The target is a STAS domain-containing protein, possibly a single domain of it: MSIPGLHLTQIGSGDFLLEPSRSLNICDQDQLIERIATRLQQARASRLYYDLAEQAIIDPVYYAWLNALARTTGAINVRMVCVHMQPTAAFALAQFTHEIPAFETALDISGWQRTEQ

The starting design is a 76-residue minibinder: NDEREKNEKYIRELRKEKEEIKSKEKDSKKAKKAKRFINFQIFLFEVLVKDFELDDETAEKVKKLFIKKLKKFLDN

Computed backbone of the complex, before any changes:
Amino acid sequence: MSIPGLHLTQIGSGDFLLEPSRSLNICDQDQLIERIATRLQQARASRLYYDLAEQAIIDPVYYAWLNALARTTGAINVRMVCVHMQPTAAFALAQFTHEIPAFETALDISGWQRTEQ
Amino acid sequence: NDEREKNEKYIRELRKEKEEIKSKEKDSKKAKKAKRFINFQIFLFEVLVKDFELDDETAEKVKKLFIKKLKKFLDN
């Protein structure tokens, strides 16, 4: 079952890739998070890679969404790792963040796997 | 080249600051949070320089902003 506005694909044992589209509606966060978490629990996921490749800008509302998702996935023992962040998004985050994100970060999926110690 | 070396030097300074937190801050919770904050700053900087399109003026503004935010975080 697909969730509107994103693709959730198994890419390894317990590893999932979430690819949001531009049409992903984050206004009803609780329902969206519940659908994602249910799929991850049913699959016994341990890691969720959130693909930021198409997010040229991350504003405070989107940042809050990422943190809300990460807090929920963390509560079900799924580590959320944001990957493929664009330089423009990183510049925006550098300017307005002053606290630690709830999600982990890596340049790409392979880089996170090597540096997880 | 010169820009690559300057960026690598900045990352090394952030990592050095992270290691110094262990010796300066004995409260393990505050030290853990500070190290995670520096790791996030290292990540953001690496993303910014990854494609080598960042001009010198913007790079310096980002570096100064990171230093200011780290000092504010450590002072709390």

The site runs from Met85 to Leu107 of the target. A largely nonpolar helical stretch presents Pro87, Ala90, Phe91, Leu93 and Ala94, then leads through Gln95 into a loop carrying Ile100, Pro101 and Thr105 to Leu107. The binder's helix 2 lies across both parts, with Lys33, Arg36, Phe37, Phe40 and Phe43 along the loop and Leu44, Val47 and Leu48 on the helical stretch. Its helix 3 covers the target from Phe91 to Thr97.

All structures and binding changes here are computed rather than measured, and reflect how a structure prediction model rates each variant's interface.

## Variant 1: leucine 65 to histidine

Leu65, on binder helix 3, rests against the target's Gln95. When histidine is modeled in its place, the complex is destabilized. The model cannot place this variant reliably, so there are no new contacts to explain the result. The starting design remains the current lead.

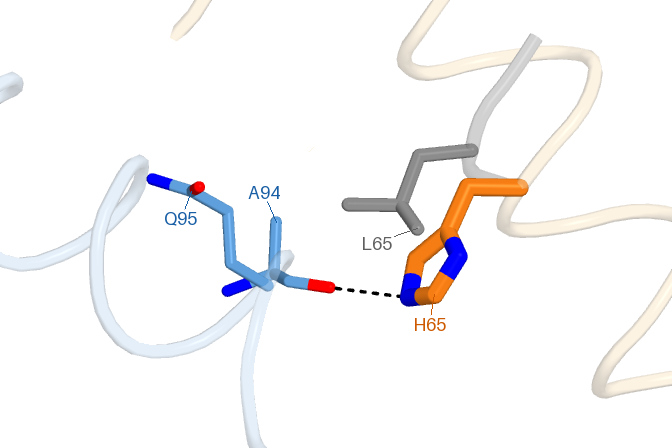
Leucine 65 to histidine beside target Ala94 and Gln95, with the old side chain in gray, the new one in orange and target residues in blue. Here and below, any dashes link polar atoms that lie close in one sampled model; a bond that most other predictions lack is treated as absent in the text.

## Variant 2: leucine 44 to methionine

Leu44, on binder helix 2, sits among the target's Met85, Ala90, Leu93 and Ala94. From what the model says, methionine here likely diminishes binding, and it is not kept. No dependable bound structure emerges. Methionine is also hydrophobic, so the patch may prefer leucine's branched shape to a longer, more flexible chain.

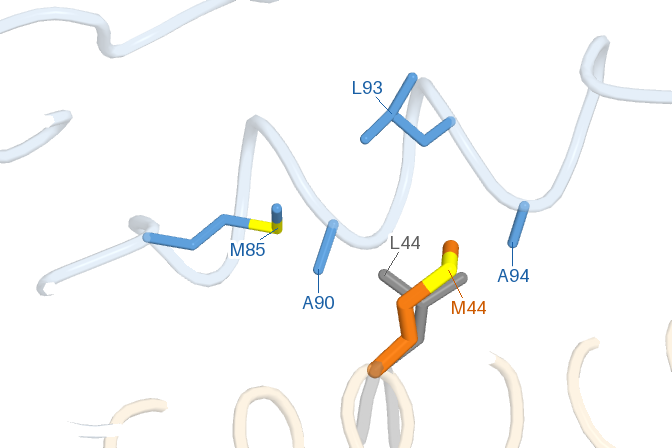
Leucine 44 to methionine, with target Met85, Ala90, Leu93 and Ala94.

## Variant 3: leucine 44 to valine

The same binder leucine, in the patch between the target's Met85 and Ala94, becomes valine. The prediction classes this substitution as affinity-reducing, so Leu44 stays. The binding geometry is again uncertain. Valine is shorter and less comfortable in a helix, and either property could contribute.

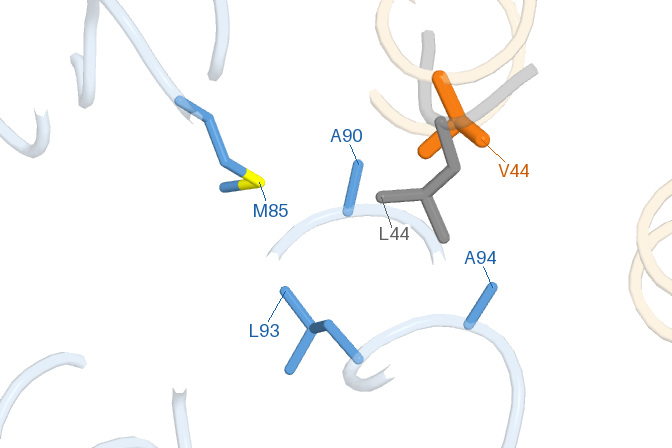
Leucine 44 to valine, with target Met85, Ala90, Leu93 and Ala94.

## Variant 4: valine 62 to isoleucine

Val62, on binder helix 3, contacts the target's Phe91. The isoleucine variant shows much better predicted binding and becomes the current lead.

Ile62 has the same partner, and its extra carbon plausibly fills the space beside the aromatic ring more completely. Elsewhere, binder Phe40 gains a contact with target Thr97, while binder Thr58 leaves target Phe91. Some of the benefit may therefore come from the interface settling differently.

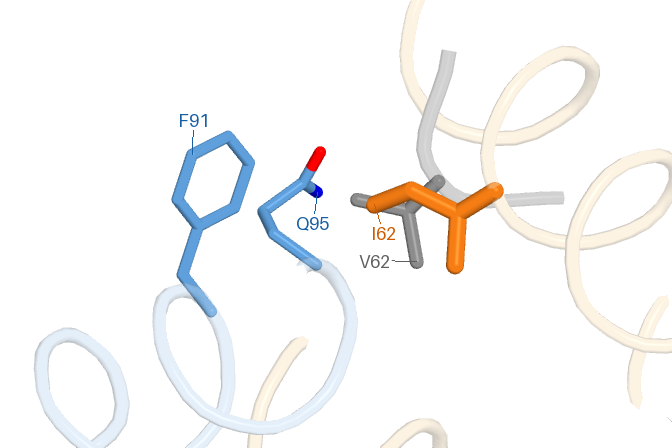
Valine 62 to isoleucine, with target Phe91 and Gln95.

## Variant 5: glutamate 46 to alanine

Glu46 is on binder helix 2 but makes no consistent contact with the target. Modeling alanine here strongly destabilizes the complex, so the glutamate is retained.

Ala46 does not engage the target either, and binder Lys69 loses a hydrogen bond to the backbone of target Gln95. That distant change hardly explains so large a drop. The glutamate may help through the binder's own structure or its overall charge.

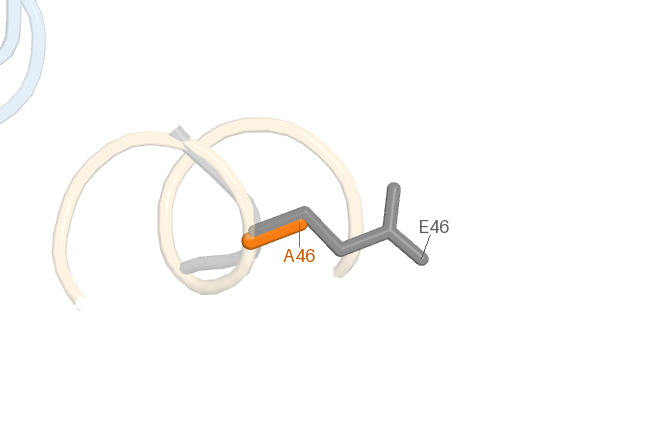
Glutamate 46 to alanine, with no target residue close enough to draw.

## Variant 6: leucine 65 to histidine, with Ile62

In the current lead, binder Leu65 only grazes the target's Ala94 and Gln95. The model suggests that histidine likely weakens binding in this background, and it is set aside.

His65 brushes target Ala94 through Thr97 without settling firmly on any of them. Helix 2 also shifts its contacts: binder Lys33 and Arg36 leave target Ile100, and binder Phe37 leaves target His98. New contacts from binder Arg36 to target Ala102, and from binder Phe40 to target Leu93 and Phe103, apparently do not compensate.

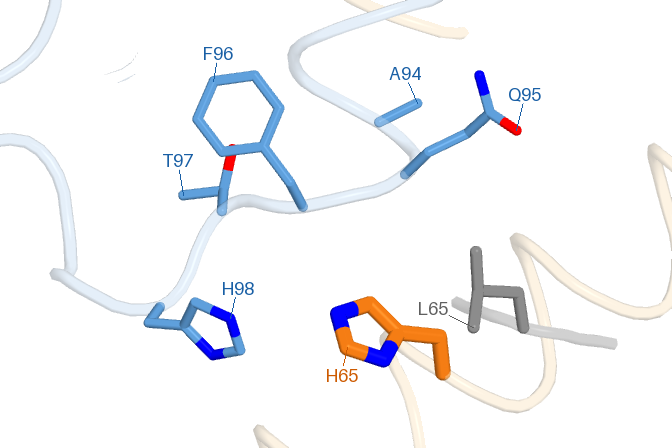
Leucine 65 to histidine, with target Ala94 through His98.

## Variant 7: lysine 18 to leucine

Lys18 lies on binder helix 1 and has no steady partner on the target. Leucine here is classed as affinity-enhancing by the model, and it joins Ile62 in the current lead.

Leu18 also stays off the interface. Binder Lys69, however, trades its hydrogen bond with the backbone of target Ala94 for one with target His98. The effect is presumably indirect, perhaps through better packing among the binder's helices.

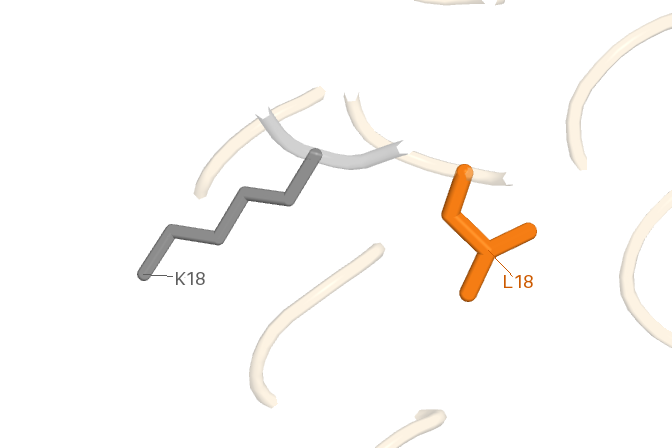
Lysine 18 to leucine, with the old binder laid onto the new pose and no target residue close enough to draw.

## Variant 8: leucine 65 to histidine, with Leu18 and Ile62

Binder Leu65 now lies against the target's Gln95. The histidine variant shows poorer predicted binding, so the leucine stays.

His65 forms a hydrogen bond to the backbone of target Ala94, but binder Lys69 loses its bond to target His98. Histidine has now fared worse in three backgrounds. The position seems to suit a nonpolar side chain, even when the polar alternative finds a partner.

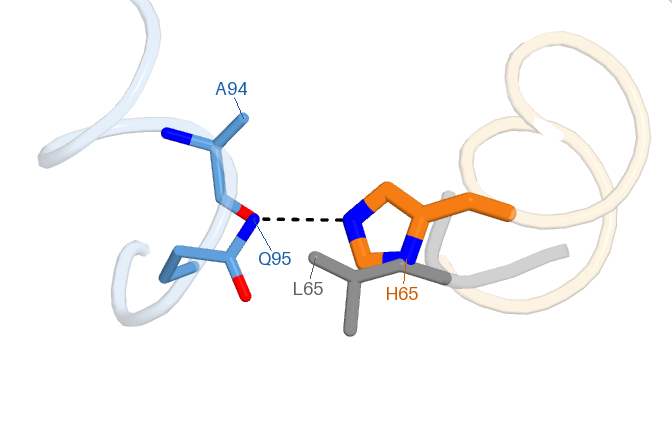
Leucine 65 to histidine, with target Ala94 and Gln95.

## Variant 9: phenylalanine 66 to leucine

Phe66, on binder helix 3, covers the target's Ala94. With leucine modeled here, the complex is greatly destabilized, and the current lead is unchanged.

Leu66 has no lasting target contact. Binder Leu65 also comes off target Gln95, and binder Lys69 loses its bonds to the target's Gln95 backbone and His98, regaining one to the Ala94 backbone. A large ring is probably needed to reach the small alanine and keep this part of helix 3 seated.

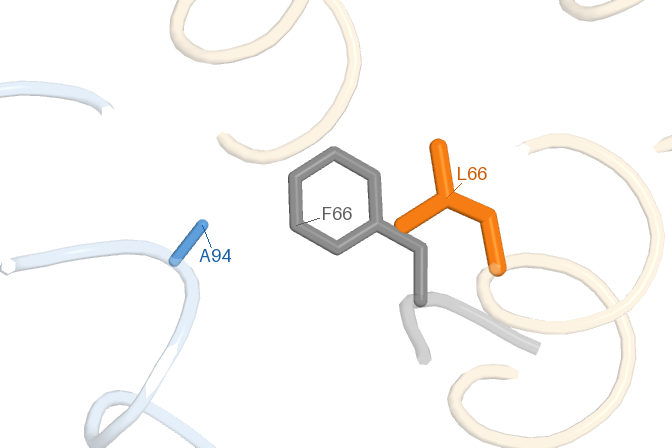
Phenylalanine 66 to leucine, with target Ala94.

## Variant 10: phenylalanine 43 to leucine

Phe43, on binder helix 2, nestles against the target's Met85, Thr105, Ala106 and Leu107. According to the model, leucine likely diminishes binding a great deal, and it is not carried forward.

Leu43 touches the same residues, but having the same neighbors need not mean fitting as closely: leucine lacks the ring's broad, flat face. Farther along, binder Lys33 and Arg36 lose target Ile100, and binder Phe37 loses target His98. Arg36 turns to the target's Pro101, Ala102 and Glu104, suggesting that the helix sits differently on the loop.

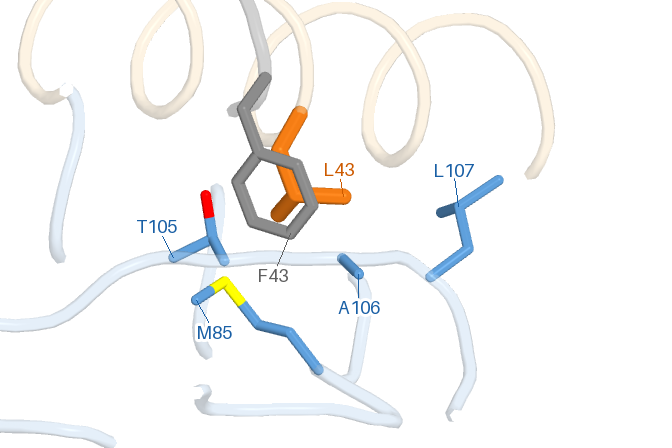
Phenylalanine 43 to leucine, with target Met85, Thr105, Ala106 and Leu107.

## Variant 11: leucine 48 to phenylalanine

Leu48, near the end of binder helix 2, touches the target's Pro87, Ala90 and Phe91. Phenylalanine is predicted to be affinity-reducing, so Leu48 is kept.

Of those partners, Phe48 retains only Phe91. Binder Val47 and Asp51 lose target Pro87, and binder Leu65 loses target Gln95. The ring may be too bulky here, lifting its neighbors off the surface.

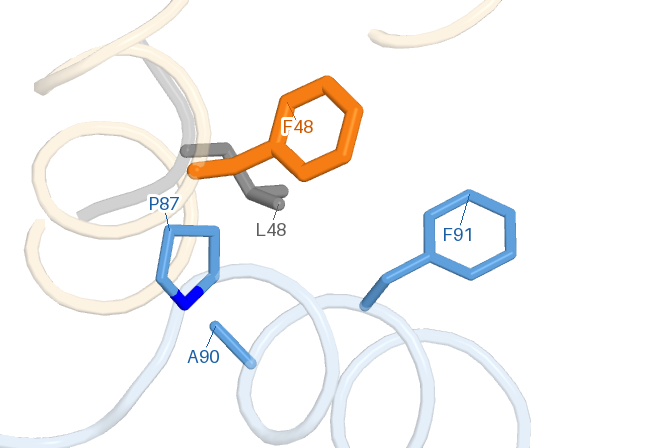
Leucine 48 to phenylalanine, with target Pro87, Ala90 and Phe91.

## Variant 12: leucine 44 to arginine

This substitution puts a charge where binder Leu44 meets the target's Met85, Ala90, Leu93 and Ala94. The arginine variant shows far poorer computed binding and is dropped. The model finds no convincing bound arrangement. A likely reason is that a patch already selective among hydrophobic shapes offers little to offset burying a long, charged side chain.

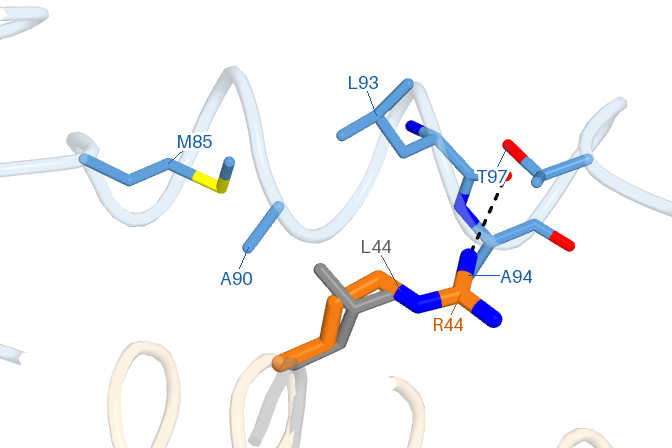
Leucine 44 to arginine, with target Met85, Ala90, Leu93, Ala94 and Thr97.

## Variant 13: lysine 69 to phenylalanine

Lys69, on binder helix 3, hydrogen-bonds to the target's His98 and to its backbone at Gln95 and Thr97. When phenylalanine is modeled here, the complex is stabilized, and this variant becomes the current lead.

Phe69 gives up those bonds and lies against target Gln95, Phe96, Thr97 and His98. Elsewhere, binder Asp51 loses contact with target Pro87. Hydrogen bonds from a flexible lysine compete with water, so covering this stretch with a ring may be worth more.

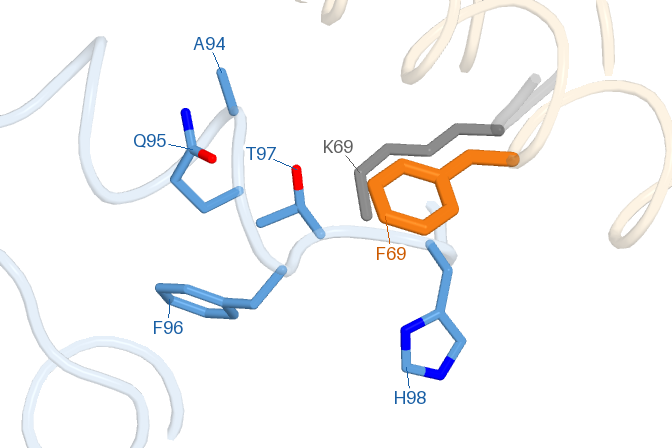
Lysine 69 to phenylalanine, with target Ala94 through His98.

## Variant 14: phenylalanine 52 to histidine

Phe52, in the binder loop after helix 2, leans on the target's Pro87. From what the model says, histidine likely has little or no effect on binding, and the current lead keeps Phe52. His52 holds the same contact, which suggests that either flat ring can serve against the proline.

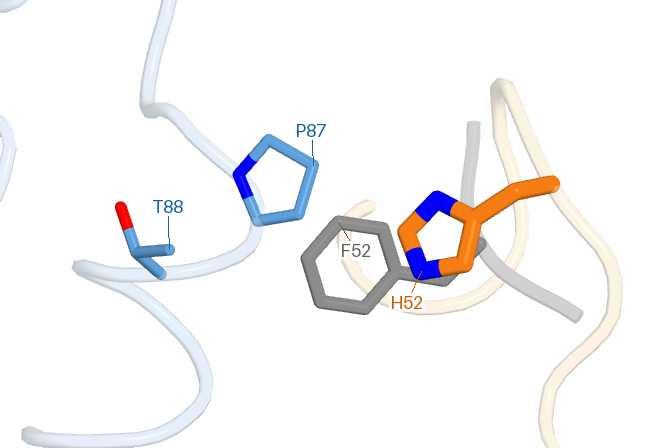
Phenylalanine 52 to histidine, with target Pro87 and Thr88.

## Variant 15: phenylalanine 43 to valine

Valine replaces the binder ring that spans the target's Met85, Thr105, Ala106 and Leu107. The model classes the substitution as affinity-reducing, so Phe43 stays.

Val43 reaches only Thr105 and Ala106. As with leucine, binder Lys33 and Arg36 leave target Ile100, binder Phe37 leaves target His98, and Arg36 bonds to the backbone of target Pro101. Both results point to a need for the ring, although the penalty does not simply follow size, since the smaller valine costs less.

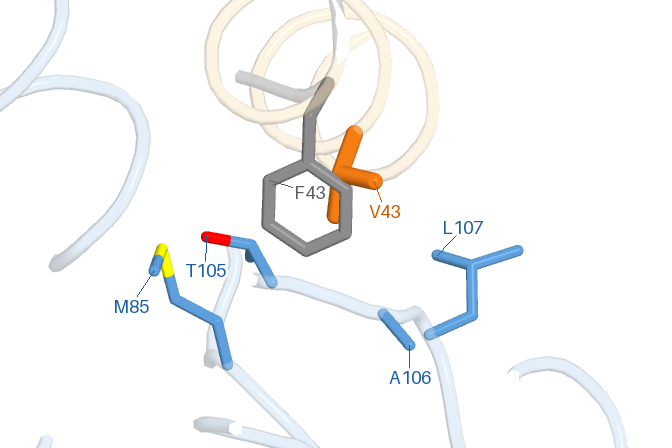
Phenylalanine 43 to valine, with target Met85, Thr105, Ala106 and Leu107.

## Variant 16: arginine 36 to phenylalanine

Arg36, on binder helix 2, lies against the target's Ile100. The phenylalanine variant shows much poorer predicted binding and is not adopted. Its placement on the target is too uncertain for contacts to explain why. Arginine may suit the spot because it can lay its carbon chain on the isoleucine while keeping its charged tip in water.

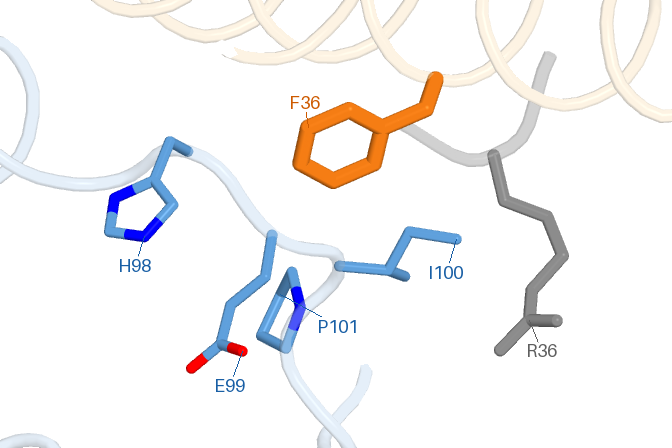
Arginine 36 to phenylalanine, with the variant laid onto the earlier design's pose beside target His98, Glu99, Ile100 and Pro101.

## The resulting design

The best design overall is variant 13: NDEREKNEKYIRELRKELEEIKSKEKDSKKAKKAKRFINFQIFLFEVLVKDFELDDETAEKIKKLFIKFLKKFLDN

It carries lysine 18 to leucine, valine 62 to isoleucine and lysine 69 to phenylalanine. Its predicted binding is far better than the starting design's, and its interface is modeled with confidence.

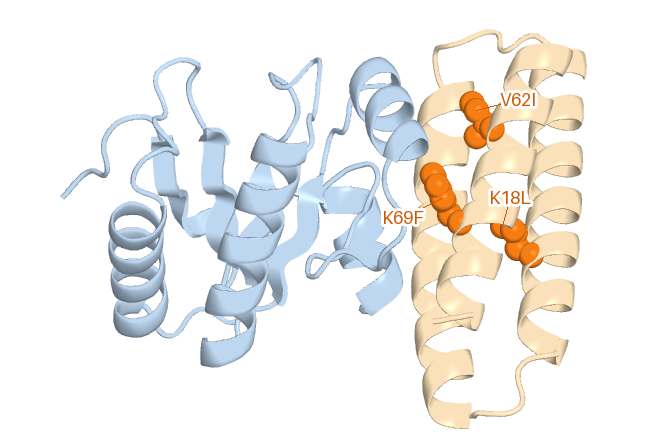
The final complex, with the target in pale blue, the binder in pale orange and the side chains that differ from the start as orange spheres.

Against this target, the predictions favor a mostly hydrophobic two-helix face with closely matched side chains. On the target's helical stretch, they favor branched aliphatic residues from the binder: Leu44 against Met85, Ala90 and Leu93, Leu48 and Ile62 around Phe91, and Leu65 beside Gln95. They favor phenylalanine at binder position 43 for the target's Met85 and Thr105 to Leu107, at 66 for Ala94, and at 69 for Gln95 to His98. Binder position 52 accepts either phenylalanine or histidine.

The modeled results argue against shrinking the binder's rings at 43 or 66, adding a ring at 36 or 48, putting histidine at 65, or changing the shape or charge at 44. Arginine is the preferred residue of the two compared at 36. The predictions also favor Leu18 and Glu46, so even binder positions with no steady target contact deserve care.